Designing a minibinder against a Paenibacillus N-acetyltransferase

The target is an N-acetyltransferase from Paenibacillus, or possibly one domain of it.

Target sequence: MNIRLMEERDQDSMIELWLRGSEQAHHFIPMEYWSSKQSEMKNVYLPMSESYVLEIDGHIRGFISIVGSYLAALFIDPEYQSQGYGRKLLDHIKSRQERLELKVYKANEQAVQFYSRHGFKVQQEMLDPDTRQPEYLMEWTKSK

Starting 68-residue binder: SEVEKLLPALEKLVEILEEKGEYEKAEKFRRNHEILKSAYENGSPKLPALFSYFTRDLNDEVPGAMFQ

The predicted pose of the binder on its target:
Amino acid sequence: MNIRLMEERDQDSMIELWLRGSEQAHHFIPMEYWSSKQSEMKNVYLPMSESYVLEIDGHIRGFISIVGSYLAALFIDPEYQSQGYGRKLLDHIKSRQERLELKVYKANEQAVQFYSRHGFKVQQEMLDPDTRQPEYLMEWTKSK
Amino acid sequence: SEVEKLLPALEKLVEILEEKGEYEKAEKFRRNHEILKSAYENGSPKLPALFSYFTRDLNDEVPGAMFQ
């Protein structure tokens, strides 16, 4: 298991993982929505992000993406979930940040619970205008 | 370097939004790009605040953070 900075050659694998992760976690949103965001993800968000990939046996099995203090993405290969890899990626980022914020769909109960267990607190509830799904804005602040 | 990442990101986002017909969103980010680019090229003392504000606008368009 290795965590390293994203390279350009990783982006297609990361997009594939992101789409599979979204299909699993966001079943309450039509998959067409996520497919429609592929170009933005590849050409806007990943290139401007600070992203780290988690490699296992030469394959990308997870990644985390930050834009400033915003945690834009955290995905683990569905077959590798519940093994502490999400925490390992998050801890890697927390060592470099004083504060993190994110949005998570309220209906994604697993993600809400994960972030709550890892020190994020709900600050606001809002409606995502694109999907009309309720979202939480969550924030973590380093104690020291 | 962060401004150097944000400028092409905004430009690309405008292009994508226009291709999808999301013209109102595209116009917002086009104006953000123009303002930031001008501030960057002219060495404006307002650049850090503009970068922070426009980064927040861009992040508001990111799909919700996802976990496992």
């Amino acid at each position: 298991m290795n965590i390293r900075l994203m390279e350009e050659r990783d982006q297609d694998s990361m997009i594939e993982l992101w789409l599979r992760g979204s299909e699993q976690a966001h079943h309450f949103i039509p998959m067409e929505y996520w497919s429609s965001k592929q170009s933005e993800m590849k050409n806007v968000y990943l290139p401007m992000s600070e992203s780290y990939v988690l490699e296992i046996d030469g394959h990308i099995r997870g990644f985390i993406s930050i834009v400033g203090s915003y945690l834009a993405a955290l995905f683990i290969d569905p077959e590798y979930q519940s093994q502490g890899y999400g925490r390992k990626l998050l801890d890697h980022i927390k060592s470099r940040q004083e504060r993190l914020e994110l949005k998570v769909y309220k209906a994604n109960e697993q993600a809400v619970q994960f972030y709550s267990r890892h020190g994020f607190k709900v600050q606001q509830e809002m409606l995502d205008p694109d999907t009309r799904q309720p979202e939480y804005l969550m924030e973590w602040t380093k104690s020291k | 370097s962060e401004v150097e990442k944000l400028l092409p990101a905004l430009e690309k986002l405008v292009e994508i939004l226009e291709e999808k017909g999301e013209y109102e969103k595209a116009e917002k980010f086009r104006r953000n790009h123009e303002i930031l680019k001008s501030a960057y090229e002219n060495g404006s003392p307002k650049l850090p605040a503009l970068f922070s504000y426009f980064t927040r606008d861009l992040n508001d368009e990111v799909p919700g953070a996802m976990f496992q």

The target's site combines a helical stretch around Glu40, Val44 and Met48 with strands carrying Tyr70, Phe75 and Lys103. All structures and outcomes here are computed, not measured. Each design mutates the parent sequence, meaning the best binder so far.

1. Problem: Leu13, in the binder's first helix, rests against target Val44. Quick sanity check on L13A: gain, loss, or wash? Solution: A predicted loss. No reliable binding pose emerges, perhaps because alanine is too short to keep that hydrophobic contact.

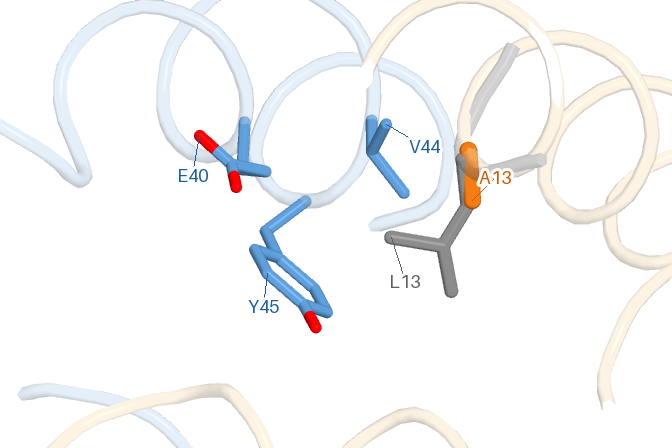
L13A, with the old side chain gray, the new one orange, and target Glu40, Val44 and Tyr45 blue. These views use one predicted model apiece and draw its polar contacts as dashes; the description keeps to bonds found in a majority of the models.

2. Problem: Binder Lys5 (first helix) touches target Met48, and Pro63 (third helix) touches target Trp34. Does K5P with P63Y do anything to binding at all? Solution: Yes, it is predicted to weaken it. Pro5 keeps its contact, while Tyr63 only grazes the target. Proline may strain the first helix, or tyrosine may fit poorly.

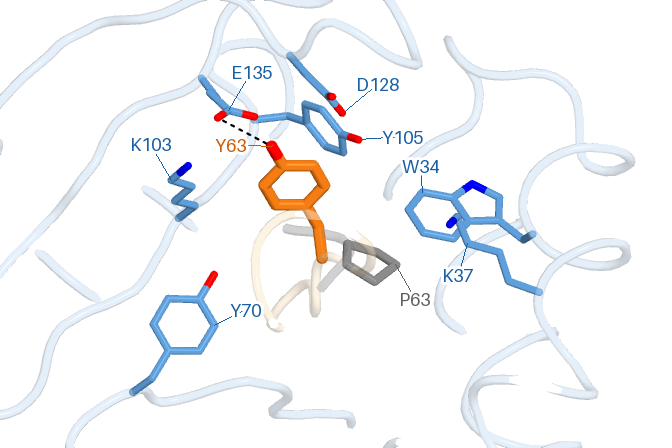
P63Y with target Trp34, Tyr70 and Lys103.

3. Problem: Met66, in the binder's tail loop, brushes target residues including Trp18, Leu74 and Phe75. Is the effect of M66F on affinity positive, negative, or null? Solution: About null, as modelled. Phe66 settles against target Phe75, but pairing these rings apparently adds little.

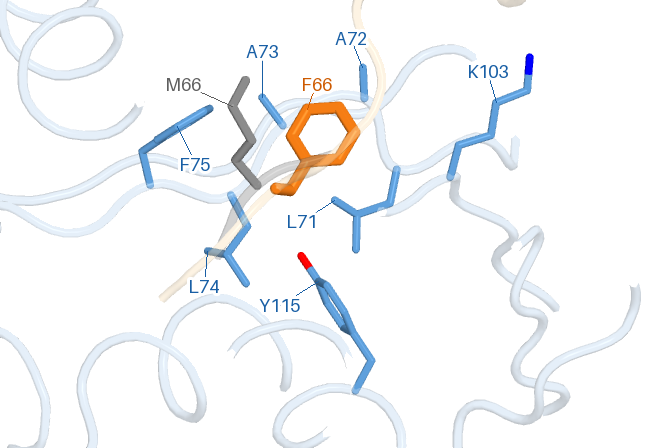
M66F with target Leu74, Phe75 and Tyr115.

4. Problem: Binder Pro63 meets target Trp34, and Met66 makes only glancing contacts. Is P63L with M66P a gain, loss, or wash? Solution: A computed loss. Leu63 reaches target Met41, Tyr45 and Ala72, while Pro66 lies along target Leu71 to Ala73. Binder Leu58 loses target Tyr45, so the new packing may come at its neighbours' expense.

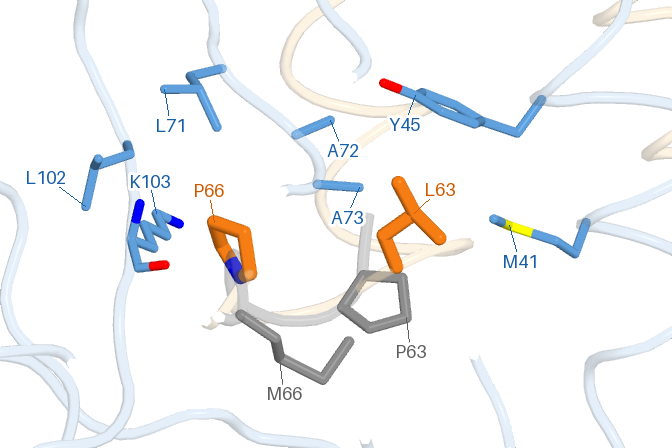
P63L and M66P with target Met41, Tyr45 and Ala72.

5. Problem: Binder Pro63 contacts target Trp34, while the tail's Phe67 touches target Tyr115 and pairs backbones with target Leu74. Does P63V with F67Y change binding? Solution: Yes, predicted binding weakens. Val63 meets target Tyr45 and Ala72, and Tyr67 moves to target His26, Lys103 and Val104. Losing the backbone pairing may contribute.

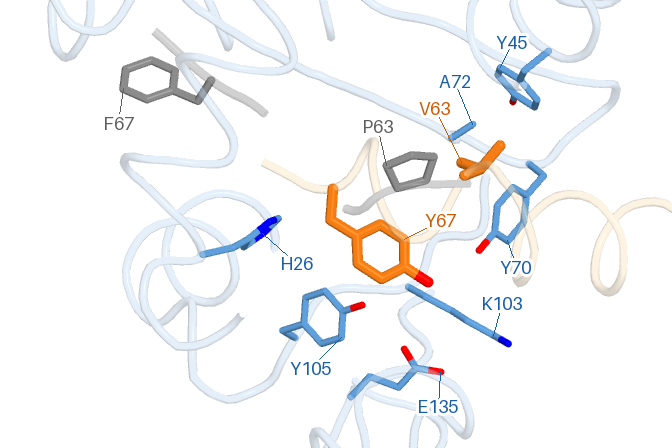
P63V and F67Y with target His26, Tyr45 and Lys103, the old binder laid onto the new pose.

6. Problem: Lys20, in the binder's first helix, forms a salt bridge with target Glu40 and a hydrogen bond to target Ser36's backbone. Is K20Y positive, negative, or null for affinity? Solution: Strongly negative in the prediction. The binder finds no dependable pose, plausibly because neutral tyrosine cannot replace the charge pair.

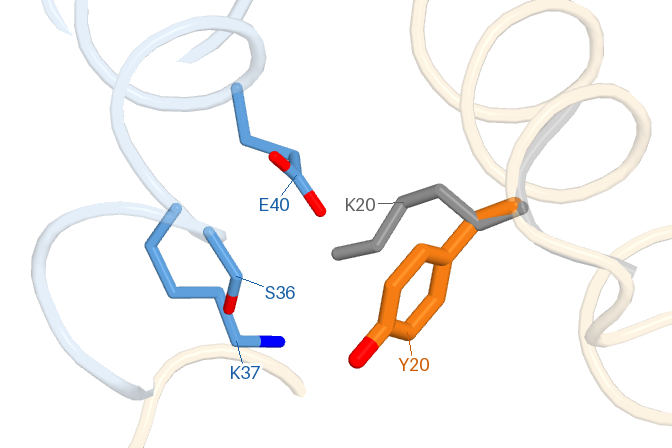
K20Y laid onto the earlier pose, with target Ser36, Lys37 and Glu40.

7. Problem: The binder's last residue, Gln68, hydrogen-bonds to target Gln81 and Gln110. Quick check on Q68R: gain, loss, or wash? Solution: A predicted wash. Arginine bonds to both partners too, which suggests that either long polar side chain can serve.

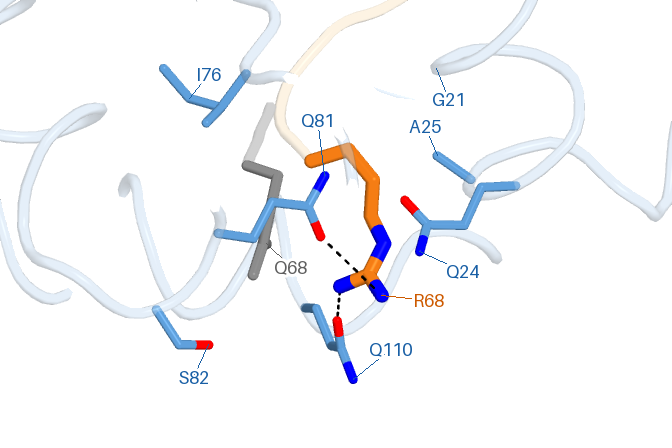
Q68R with target Gln81 and Gln110.

8. Problem: Binder Met66 sits loosely near target Leu74 and Phe75. Does M66W do anything to binding? Solution: Not really, it is modelled as neutral. Trp66 presses against target Gly21, Ala25, Phe75 and Asn108, yet the extra bulk seems to bring no net benefit.

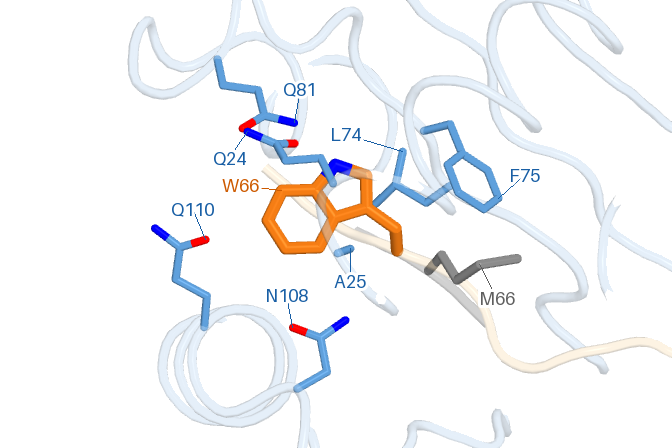
M66W with target Ala25, Phe75 and Asn108.

9. Problem: Binder Met66 skims target Trp18, His26 and Phe75. Is the effect of M66G positive, negative, or null? Solution: Positive for predicted affinity, and M66G joins the parent sequence. Gly66 makes little contact itself, while binder Leu6 picks up target Met48. Glycine's flexibility may help the tail settle in a way the larger residues and proline cannot.

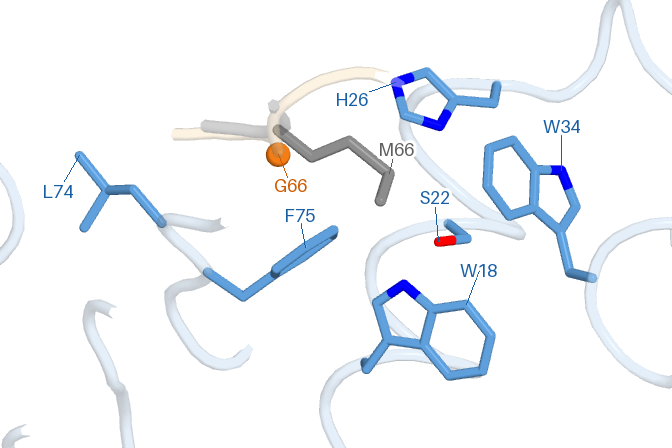
M66G with target Trp18, His26 and Phe75.

10. Problem: In the binder's third helix, Asn59 touches target Val67 and Tyr70, and Pro63 now touches target Trp34, Lys37 and Tyr45. Is N59T with P63L a gain, loss, or wash? Solution: A large predicted gain, and both mutations are kept. The pose shifts, putting Thr59 against target Tyr45, Tyr70 and Ala72, and Leu63 against target Trp18, Met41, Tyr45 and Ala72. The pair probably fills this hydrophobic patch better. P63L fares worse alongside M66P, so context appears to matter.

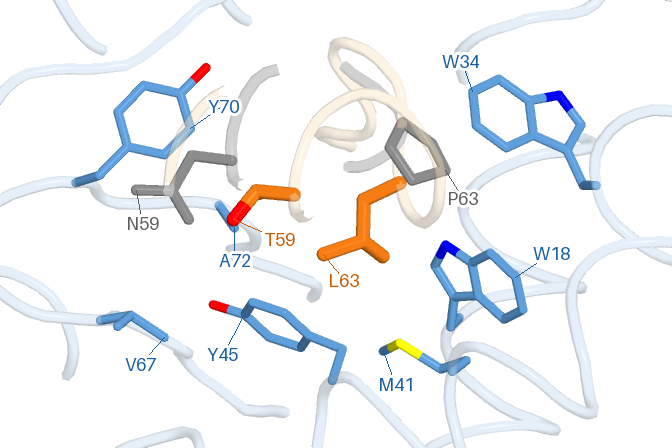
N59T and P63L with target Trp18, Met41, Tyr45 and Tyr70.

11. Problem: Binder Glu2 (first helix) hydrogen-bonds to target Gly68's backbone. Binder Asp60 (third helix) hydrogen-bonds to target Tyr70 and salt-bridges target Lys103. Does E2A with D60E affect binding? Solution: Yes, it is expected to weaken it. Glu60 keeps the bridge but sits near negatively charged target Glu135, and both hydrogen bonds vanish. Either mutation could be responsible.

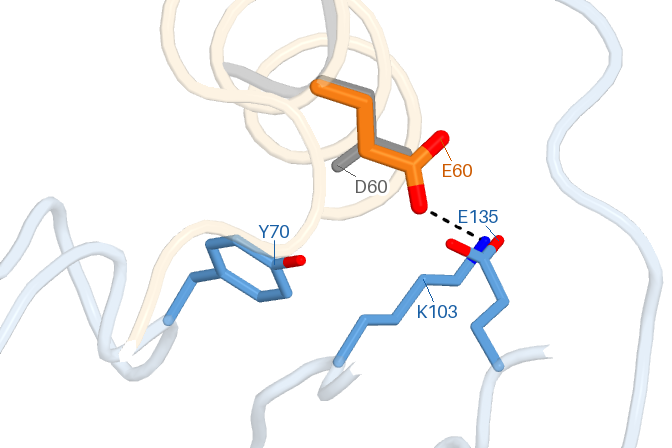
D60E with target Tyr70, Lys103 and Glu135.

12. Problem: Binder Val14 (first helix) and Tyr53 (third helix) have no lasting target contacts. Is V14A with Y53E positive, negative, or null? Solution: Positive, as computed, and both enter the parent sequence. Neither new residue engages the target, and the small contact changes elsewhere do not explain the gain.

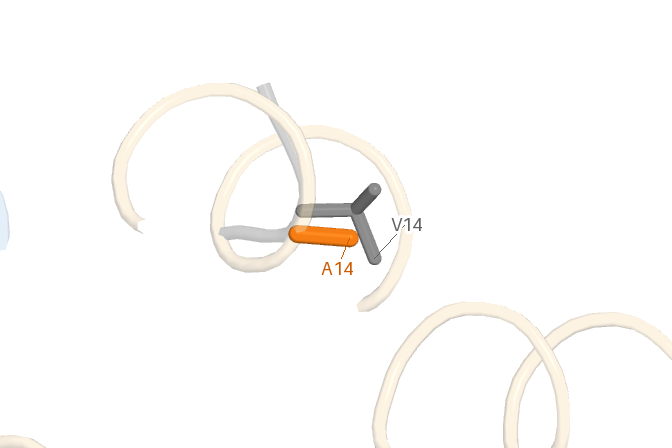
V14A, with no target residue close enough to draw.

13. Problem: Binder Leu13 leans on target Glu40 and Val44, while Gln68 now hydrogen-bonds to target Gln24 and the backbone of target Ile76. Quick check on L13H with Q68E: gain, loss, or wash? Solution: A large predicted loss. His13 keeps the same neighbours, but the pose shifts and Glu68 trades its contacts for a salt bridge with target Arg117. A displaced tail or a polar histidine against valine could be the cost.

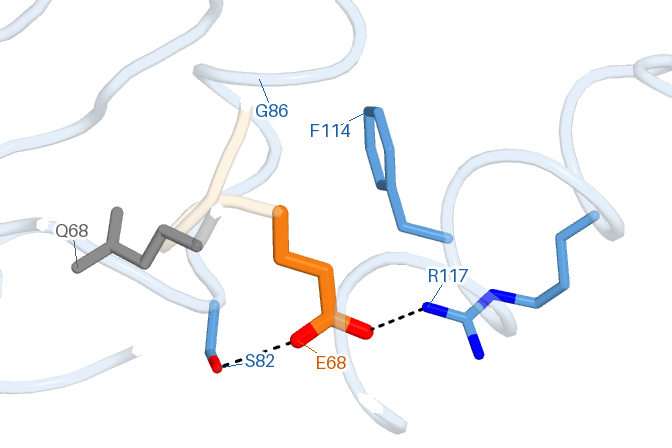
Q68E with target Phe114 and Arg117, the old binder laid onto the new pose.

14. Problem: Binder Lys20 pairs with target Glu40, and Lys25 (second helix) with target Asp130. Does K20M with K25N do anything to binding? Solution: Yes, modelled binding weakens sharply. Met20 only brushes the target, and Asn25 has no stable contact. Losing both salt bridges likely outweighs any relief from Lys25's repulsion of target Lys37.

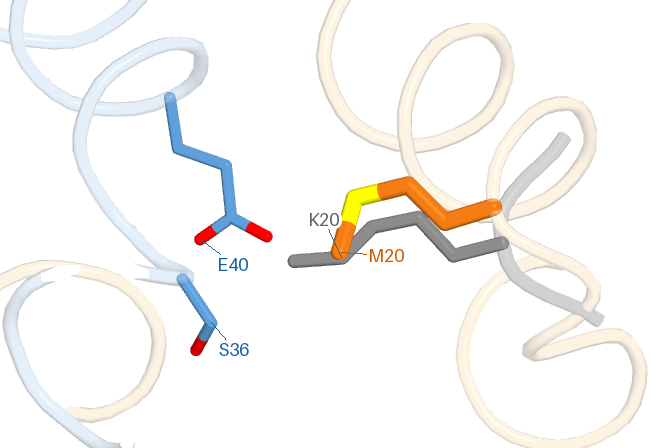
K20M with target Ser36 and Glu40.

15. Problem: Binder Ala9 (first helix) nestles against target Met48, and Asp60 holds target Tyr70 and Lys103. Is the effect of A9G with D60A positive, negative, or null? Solution: Negative for predicted affinity. Gly9 scarcely reaches the target, and Ala60 loses the hydrogen bond and salt bridge. Either loss may matter, and glycine may also loosen the helix.

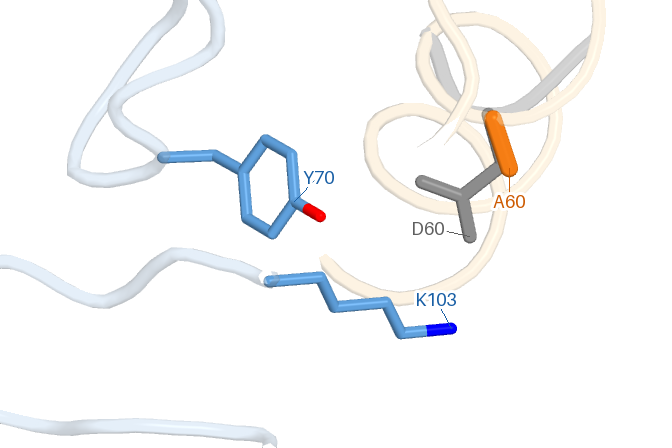
D60A with target Tyr70 and Lys103.

16. Problem: Binder Glu61 (third helix) salt-bridges target Lys37, and Phe67 now sits among target Leu71 to Leu74, Leu102 and Tyr115. Is E61P with F67Y a gain, loss, or wash? Solution: A large computed loss. The pose shifts, Pro61 loses the bridge, and Tyr67 relocates to target Gln24, Ala25, Gln81 and Gln110. Proline may distort the helix, and tyrosine's hydroxyl may suit the greasy pocket poorly.

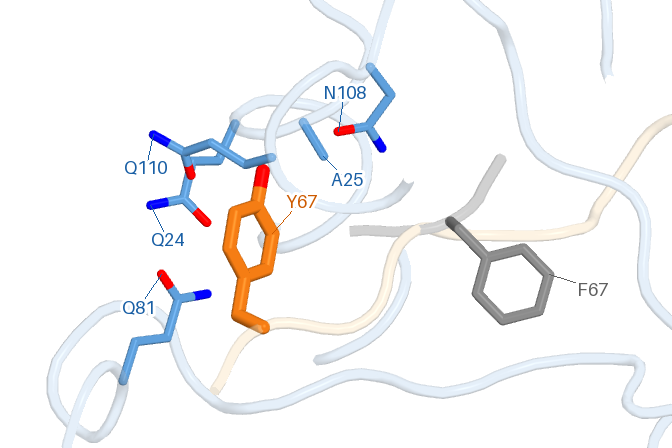
F67Y with target Gln24, Gln81 and Gln110, the old binder laid onto the new pose.

Design 12 is the best overall. It carries V14A, Y53E, N59T, P63L and M66G, and is predicted to bind far better than the start, with a confidently modelled interface.

Final sequence: SEVEKLLPALEKLAEILEEKGEYEKAEKFRRNHEILKSAYENGSPKLPALFSEFTRDLTDEVLGAGFQ

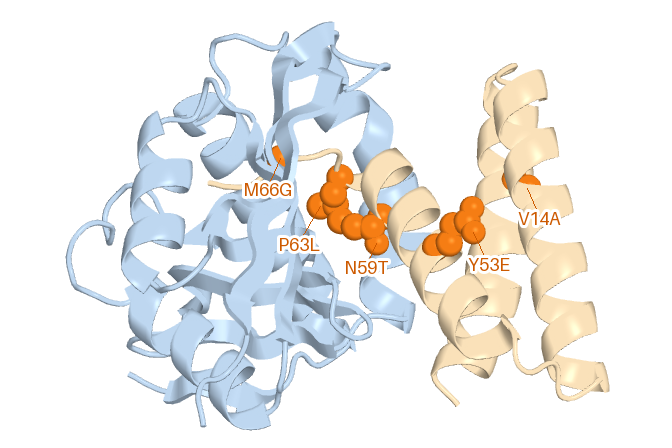
The final complex, with the target pale blue, the binder pale orange, and side chains that differ from the start as orange spheres.

So what does this target want? The predictions favor hydrophobic packing from binder Leu13 onto target Val44, from Thr59 and Leu63 around target Tyr45, and from Phe67 into the pocket by target Leu74 and Tyr115. They also favor complementary charges, with binder Lys20, Lys25, Asp60 and Glu61 facing target Glu40, Asp130, Lys103 and Lys37, respectively. In the binder's tail, glycine does best at position 66, where aromatic bulk adds nothing, and position 68 suits glutamine or, in the starting design, arginine.

The predictions argue most directly against shrinking binder Leu13 or removing Lys20's charge. New helical prolines, tyrosine at 67, glutamate at 68 and replacements for Asp60 also look unfavorable, though each is tested only alongside another mutation.